Student: Which surface of the target does the binder cover?

Tutor: The target is a PTS sugar transporter subunit IIA from Bacillota. The 64-residue minibinder lays two helices across a largely nonpolar patch of helices and loops. Every structure and binding effect here is inferred by computation, not observed.

Student: The target sequence is: MLSDYFTENSVNLDVPANSPEEAIECAGRILVKEHKVAKPYVESMIENYHKLGSYIVIAPNIAMPHAAPGDYVYTPCVSFVRLSSPICFNHPTNDPVRFVFAVGARTGLAHLSMLKDLSKFLMNSENIETLSEIHSNSEFISLLKKGGKENEGD

The starting binder is: DSEFYFELIFNIVKILVEFDKEDNDPEYLEELEEFVEELIDRSGGGFSPSEKDEIREYLRKLEK

The predicted pose of the binder on its target:
Amino acid sequence: MLSDYFTENSVNLDVPANSPEEAIECAGRILVKEHKVAKPYVESMIENYHKLGSYIVIAPNIAMPHAAPGDYVYTPCVSFVRLSSPICFNHPTNDPVRFVFAVGARTGLAHLSMLKDLSKFLMNSENIETLSEIHSNSEFISLLKKGGKENEGD
Amino acid sequence: DSEFYFELIFNIVKILVEFDKEDNDPEYLEELEEFVEELIDRSGGGFSPSEKDEIREYLRKLEK
């Protein structure tokens, strides 16, 4: 369940950032504060963005910063940042980015499991619309729990 | 919007394949293939035949 990776401390709404690097750092700092990753992991996510460019902009308005799995990730984790103003990550068609999901995984299997859950959530356009409308971190958590139930096939 | 769903899924698959190049874990490969085929099947009429083939071809390169 995607909601298993989040607490109210994993979410930061209306974050001001003036560059992709600032946005990635803000999302990564959440994971550091939660003791999910070591500080070098945040630097690795920024380096990965510089190396691969806009590859991390996985869909319109959505970036997923990440770096190679390794011991600097203590526990599988995701953070969510909604930017107060969208910014360009230099993607030819998916810019500007407003929603940032930073992902950390120690192994490829953990990374795959998290991306499965994240992709199912993002494939529901009502979820994307609601991300713009939420006013609290607890509303974000509630949205994740609702999104998981929709995929169970009533 | 089928273009949104294809782009999202394909980009996620590309990210996952990047991790696999260095790990080469058979369990990871099996789970990745199952995940990709599940997504292709769930797309129904959402992906074009060429989009489905592009994803499958990308995975086949990984298996070699």

The first mutation is Y to L at position 5, in the binder's first helix. The tyrosine rests against target M123 and hydrogen-bonds to its backbone. Would this mutant be preferred over the start?

Tutor: Yes, it is predicted to bind better and becomes the current lead. Leucine still meets M123, and binder E38 gains a salt bridge to target K120. The hydrogen bond seems dispensable.

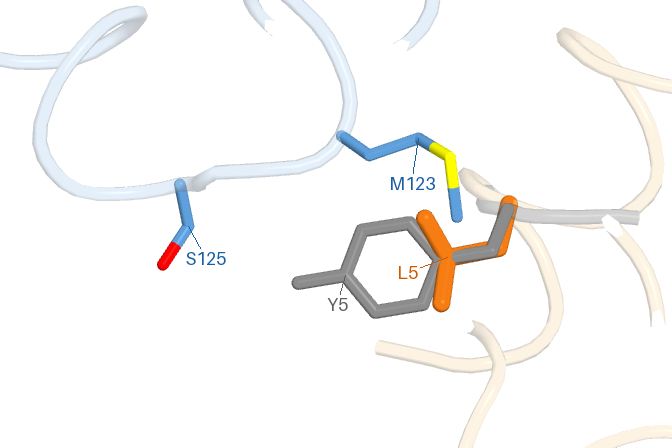
Y to L at position 5 near target M123 and S125, with the old side chain gray, the new one orange and target residues blue. Throughout, dashed lines are the polar contacts of just the one model drawn; the text goes by what most predictions agree on, which may be fewer bonds.

Student: Next come F to L at position 4, L to F at 8, N to S at 11 and E to D at 31. On the target, position 4 touches A59 and P60; 8 touches I58, A59, L122 and M123; 11 hydrogen-bonds to the I58 backbone; and 31 meets L109. Is this mutant predicted to bind less well than the current lead?

Tutor: Yes, weaker binding is predicted. No reliable pose emerges, and no single mutation can be blamed.

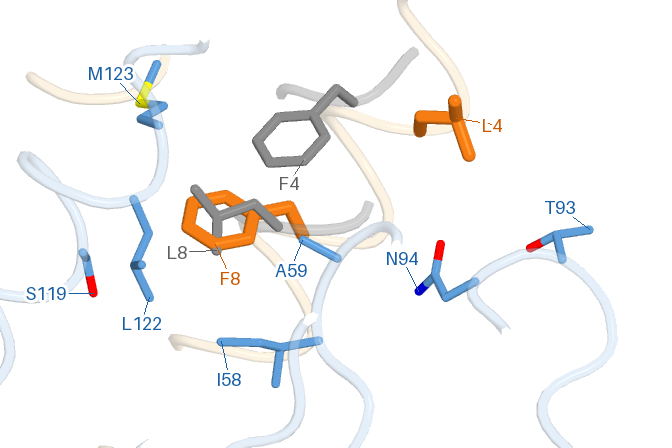
L to F at position 8 and F to L at 4, with target I58, A59, L122 and M123.

Student: Would you expect L to M at position 16, which lies against target H111, L112 and L115, to destabilise the complex?

Tutor: Yes, the complex is predicted to be less stable. Methionine keeps the same partners, while binder L8 loses target A59. Perhaps branched leucine fits better than a flexible chain.

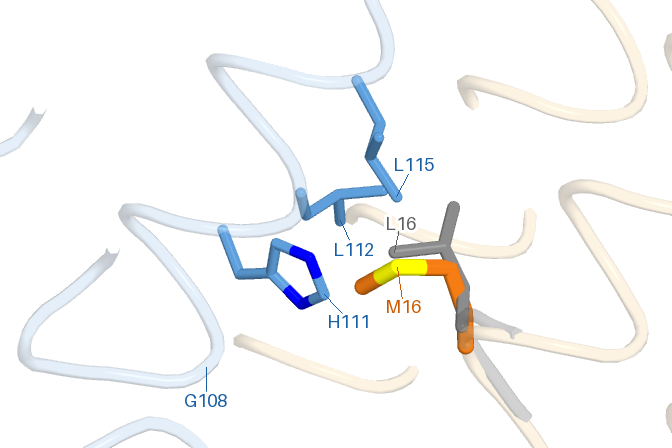
L to M at position 16, with target H111, L112 and L115.

Student: Take E to R at position 18, which grazes target L52 and Y55, with L to T at 32, which contacts target L112 from the second helix. Does predicted binding improve or worsen?

Tutor: It is predicted to improve, and both join the current lead. Arginine settles against L52, threonine only brushes L112, and binder D23 gains a hydrogen bond to the target G108 backbone. Arginine's long nonpolar stem may suit L52, but neither mutation is isolated.

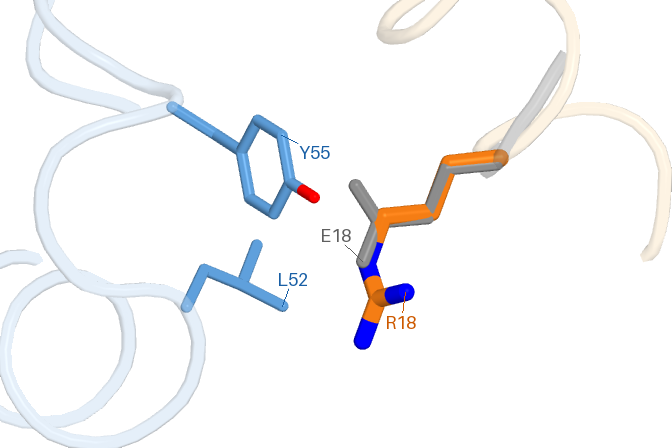
E to R at position 18, with target L52 and Y55.

Student: Now F to Y at position 19, which touches target H66, P69 and H111, and R to A at 42, near the like charge of target K120. Would this mutant be preferred?

Tutor: No, predicted binding is about equal, so the current lead stays. Tyrosine contacts target A68, P69 and H111, alanine skims target M123, and binder D23 loses its hydrogen bond. Relieved repulsion might offset that loss.

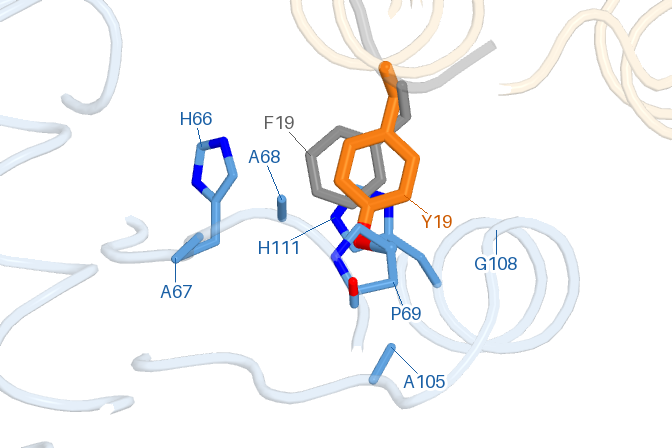
F to Y at position 19, with target H66, A68, P69 and H111.

Student: Is weaker binding expected from F to V at position 35, which sits against target L112 and K116?

Tutor: No, better binding is expected, making this the current lead. Valine keeps both partners. Binder I9, T32 and E38 gain contacts with target M123, L112 and K120 respectively, although binder E31 loses a salt bridge to K116. Removing the ring may let the helices settle more snugly.

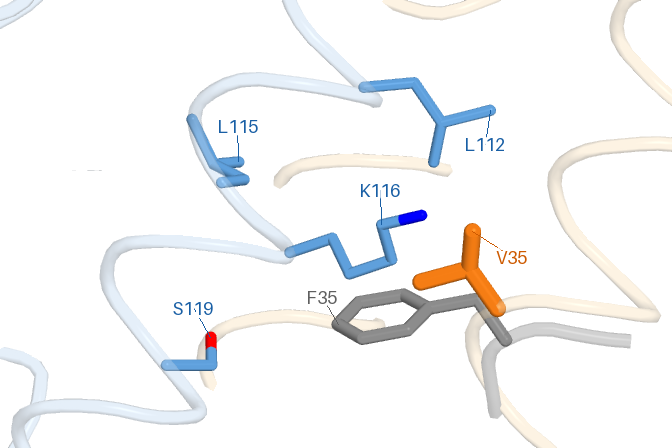
F to V at position 35, with target L112 and K116.

Student: Consider L to M at position 5, E to R at 7, E to N at 22 and V to I at 35. On the target, these respectively touch M123, hydrogen-bond to N94, graze P69, and contact L112 and K116. Would you expect destabilisation?

Tutor: Yes, severe destabilisation is predicted. Positions 5 and 35 keep their partners, and asparagine brushes target A68. Arginine gives up N94 and scarcely reaches target I58, a plausible but unproven cause.

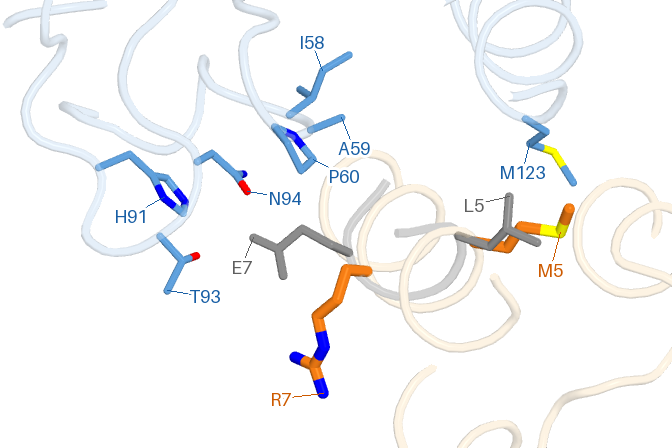
E to R at position 7 and L to M at 5, with target I58, N94 and M123.

Student: Does L to W at position 8, nestled among target I58, A59, L122 and M123, improve or worsen predicted binding?

Tutor: It greatly worsens predicted binding, leaving no trustworthy pose. Tryptophan is probably too bulky for this hollow.

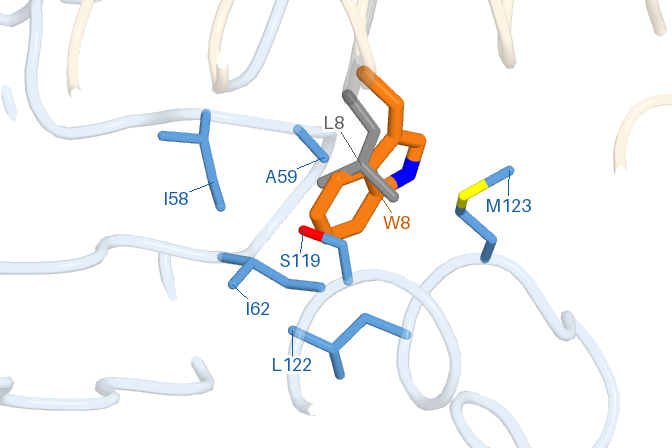
L to W at position 8, with target I58, A59, L122 and M123.

Student: Next are F to L at position 4, N to K at 11, E to W at 22 and T to I at 32. On the target, position 4 covers A59, P60, I62 and I128; 11 bonds to the I58 backbone; 22 skims P69; and 32 meets L112. Would this mutant be preferred?

Tutor: No, the current lead is predicted to bind far better, and the mutant cannot be placed with confidence. Losing the ring at 4 or the amide at 11 could matter, but these effects are inseparable.

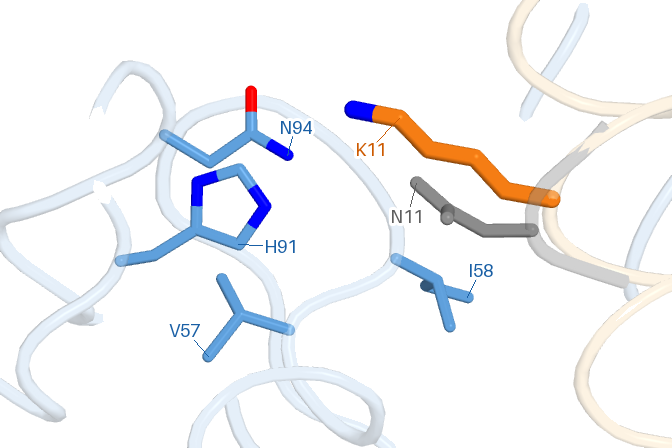
N to K at position 11, with target V57, I58, H91 and N94.

Student: Is weaker binding predicted for L to H at position 8, again amid target I58, A59, L122 and M123?

Tutor: Yes, much weaker binding is predicted. Histidine hydrogen-bonds to target S119 and the I58 backbone, but the nonpolar contacts disappear, as does binder E7's bond to target N94. Polar bonds apparently cannot replace leucine's fit.

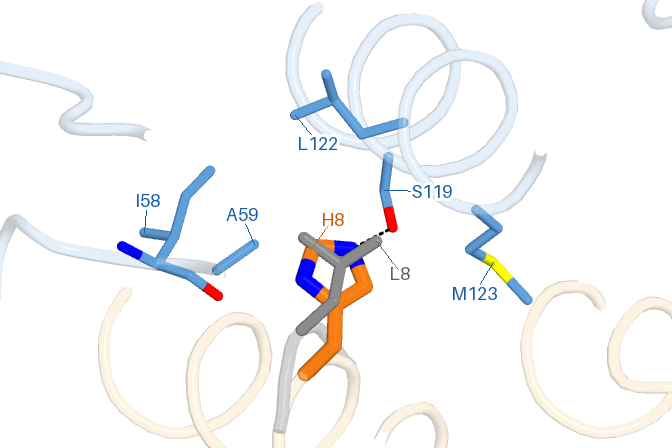
L to H at position 8, with target I58, S119, L122 and M123.

Student: What about E to H at position 7, the partner of target N94, with L to I at 8, in that same hollow? Would you expect destabilisation?

Tutor: Yes, the modelled complex is far less stable. Histidine loses N94 and only grazes target I58. Isoleucine keeps target L122 and M123 but misses I58 and A59, perhaps because it branches nearer the backbone. Either loss could be responsible.

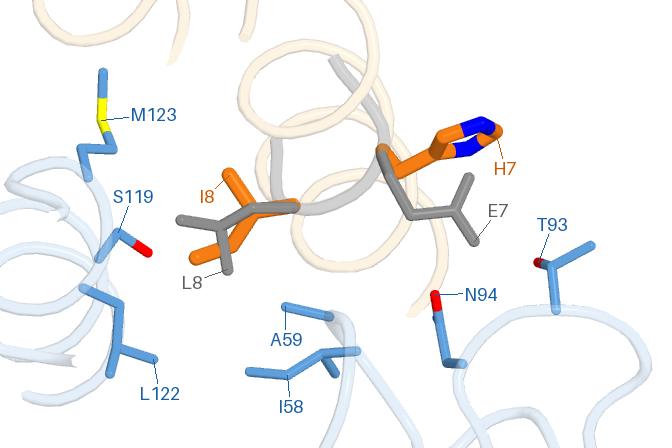
L to I at position 8 and E to H at 7, with target I58, N94, L122 and M123.

Student: Now L to S at position 5, F to L at 19, Y to M at 28 and V to M at 35. Their target partners are, respectively, M123; H66 and A68; G108 and L109; and L112 and K116. Does modelled binding improve or worsen?

Tutor: It improves in the prediction, and all four enter the current lead. Leucine at 19 shifts to target P69 and H111, the others keep their partners, and binder K14 gains a backbone hydrogen bond to target Y55. Slimmer side chains may fit better than rings at 19 and 28, though the credit cannot be divided.

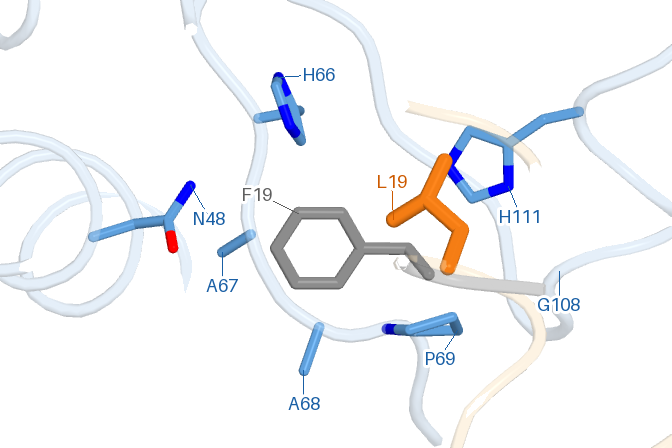
F to L at position 19, with target H66, A68, P69 and H111.

Student: Then E to Q at position 7, L to R at 8, N to M at 11 and L to F at 19. On the target, position 7 bonds to N94; 8 touches I58, S119 and L122; 11 bonds to I58; and 19 meets P69 and H111. Would this mutant be preferred?

Tutor: No, predicted binding is far poorer, with no dependable pose. Arginine's charge in the nonpolar hollow is one suspect among several.

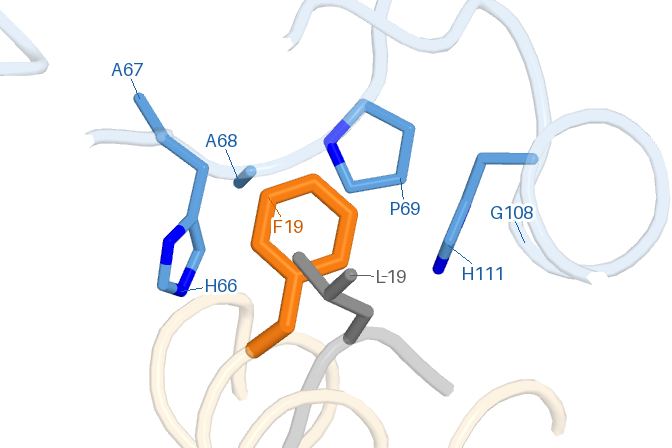
L to F at position 19, with target H66, P69 and H111.

Student: Is weaker binding expected from M to L at position 28, which lies against target G108 and L109?

Tutor: Yes, far weaker binding is expected. Leucine keeps both and adds target L112, while binder K14 loses side-chain contact with target Y55. The contacts don't explain so large a drop.

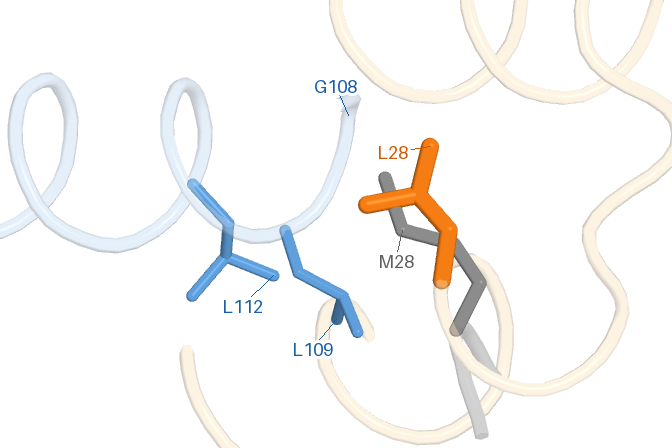
M to L at position 28, with target G108, L109 and L112.

Student: Would you expect D to S at position 20, which only brushes target G108, to destabilise the complex?

Tutor: Yes, strong destabilisation is predicted. Serine makes no lasting contact, and binder I12 and D25 lose target M64 and L109 respectively. Aspartate may help organise the binder near the turn between its helices, though that is speculation.

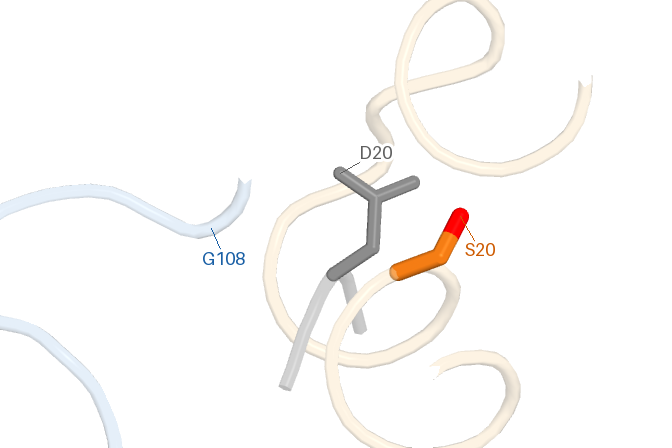
D to S at position 20, with target G108.

Student: Does E to Q at position 31, resting against target L109, improve or worsen predicted binding?

Tutor: Neither; it is predicted to be neutral, so the current lead stays. Glutamine keeps the contact, suggesting that the charge matters little.

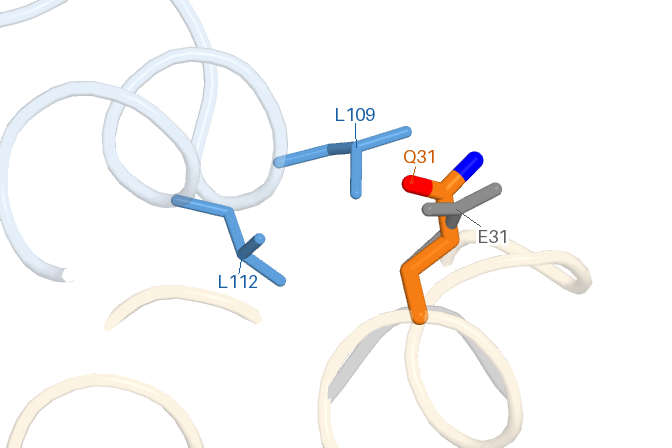
E to Q at position 31, with target L109 and L112.

Student: Which design is best overall, and what does this target want?

Tutor: The best differs from the start by S5, R18, L19, M28, T32 and M35. It is predicted to bind far better, with a confidently modelled interface: DSEFSFELIFNIVKILVRLDKEDNDPEMLEETEEMVEELIDRSGGGFSPSEKDEIREYLRKLEK

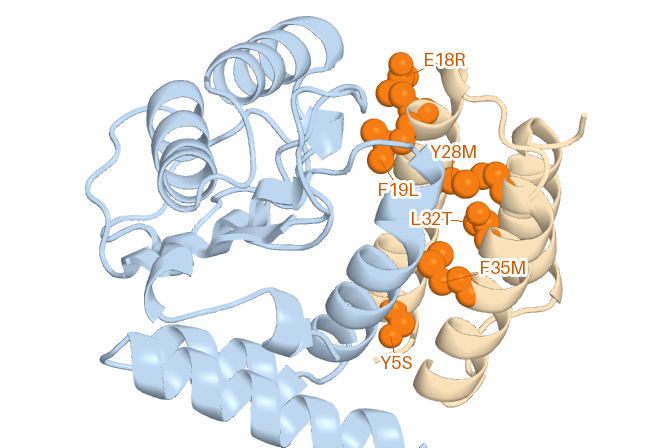
The final complex, with the target pale blue, the binder pale orange and side chains that differ from the start as orange spheres.

Tutor: The predictions favor a closely fitted nonpolar core: binder L8 between target I58 and L122, binder L16 against target L115, and binder M28 beside target G108 and L109. Non-aromatic side chains suit position 35, over target L112 and K116, while positions 5 and 31 look tolerant.

They also favor keeping binder D20 and, less certainly because they change only in groups, F4 against target P60 and the hydrogen bonds from E7 to target N94 and N11 to target I58. Binder R18 covers target L52 and Y55, and binder E38 pairs with target K116 and K120.

The mutations to avoid, by these predictions, are bulky or polar residues at position 8, serine at 20, and the seemingly mild swaps to methionine at 16 and leucine at 28.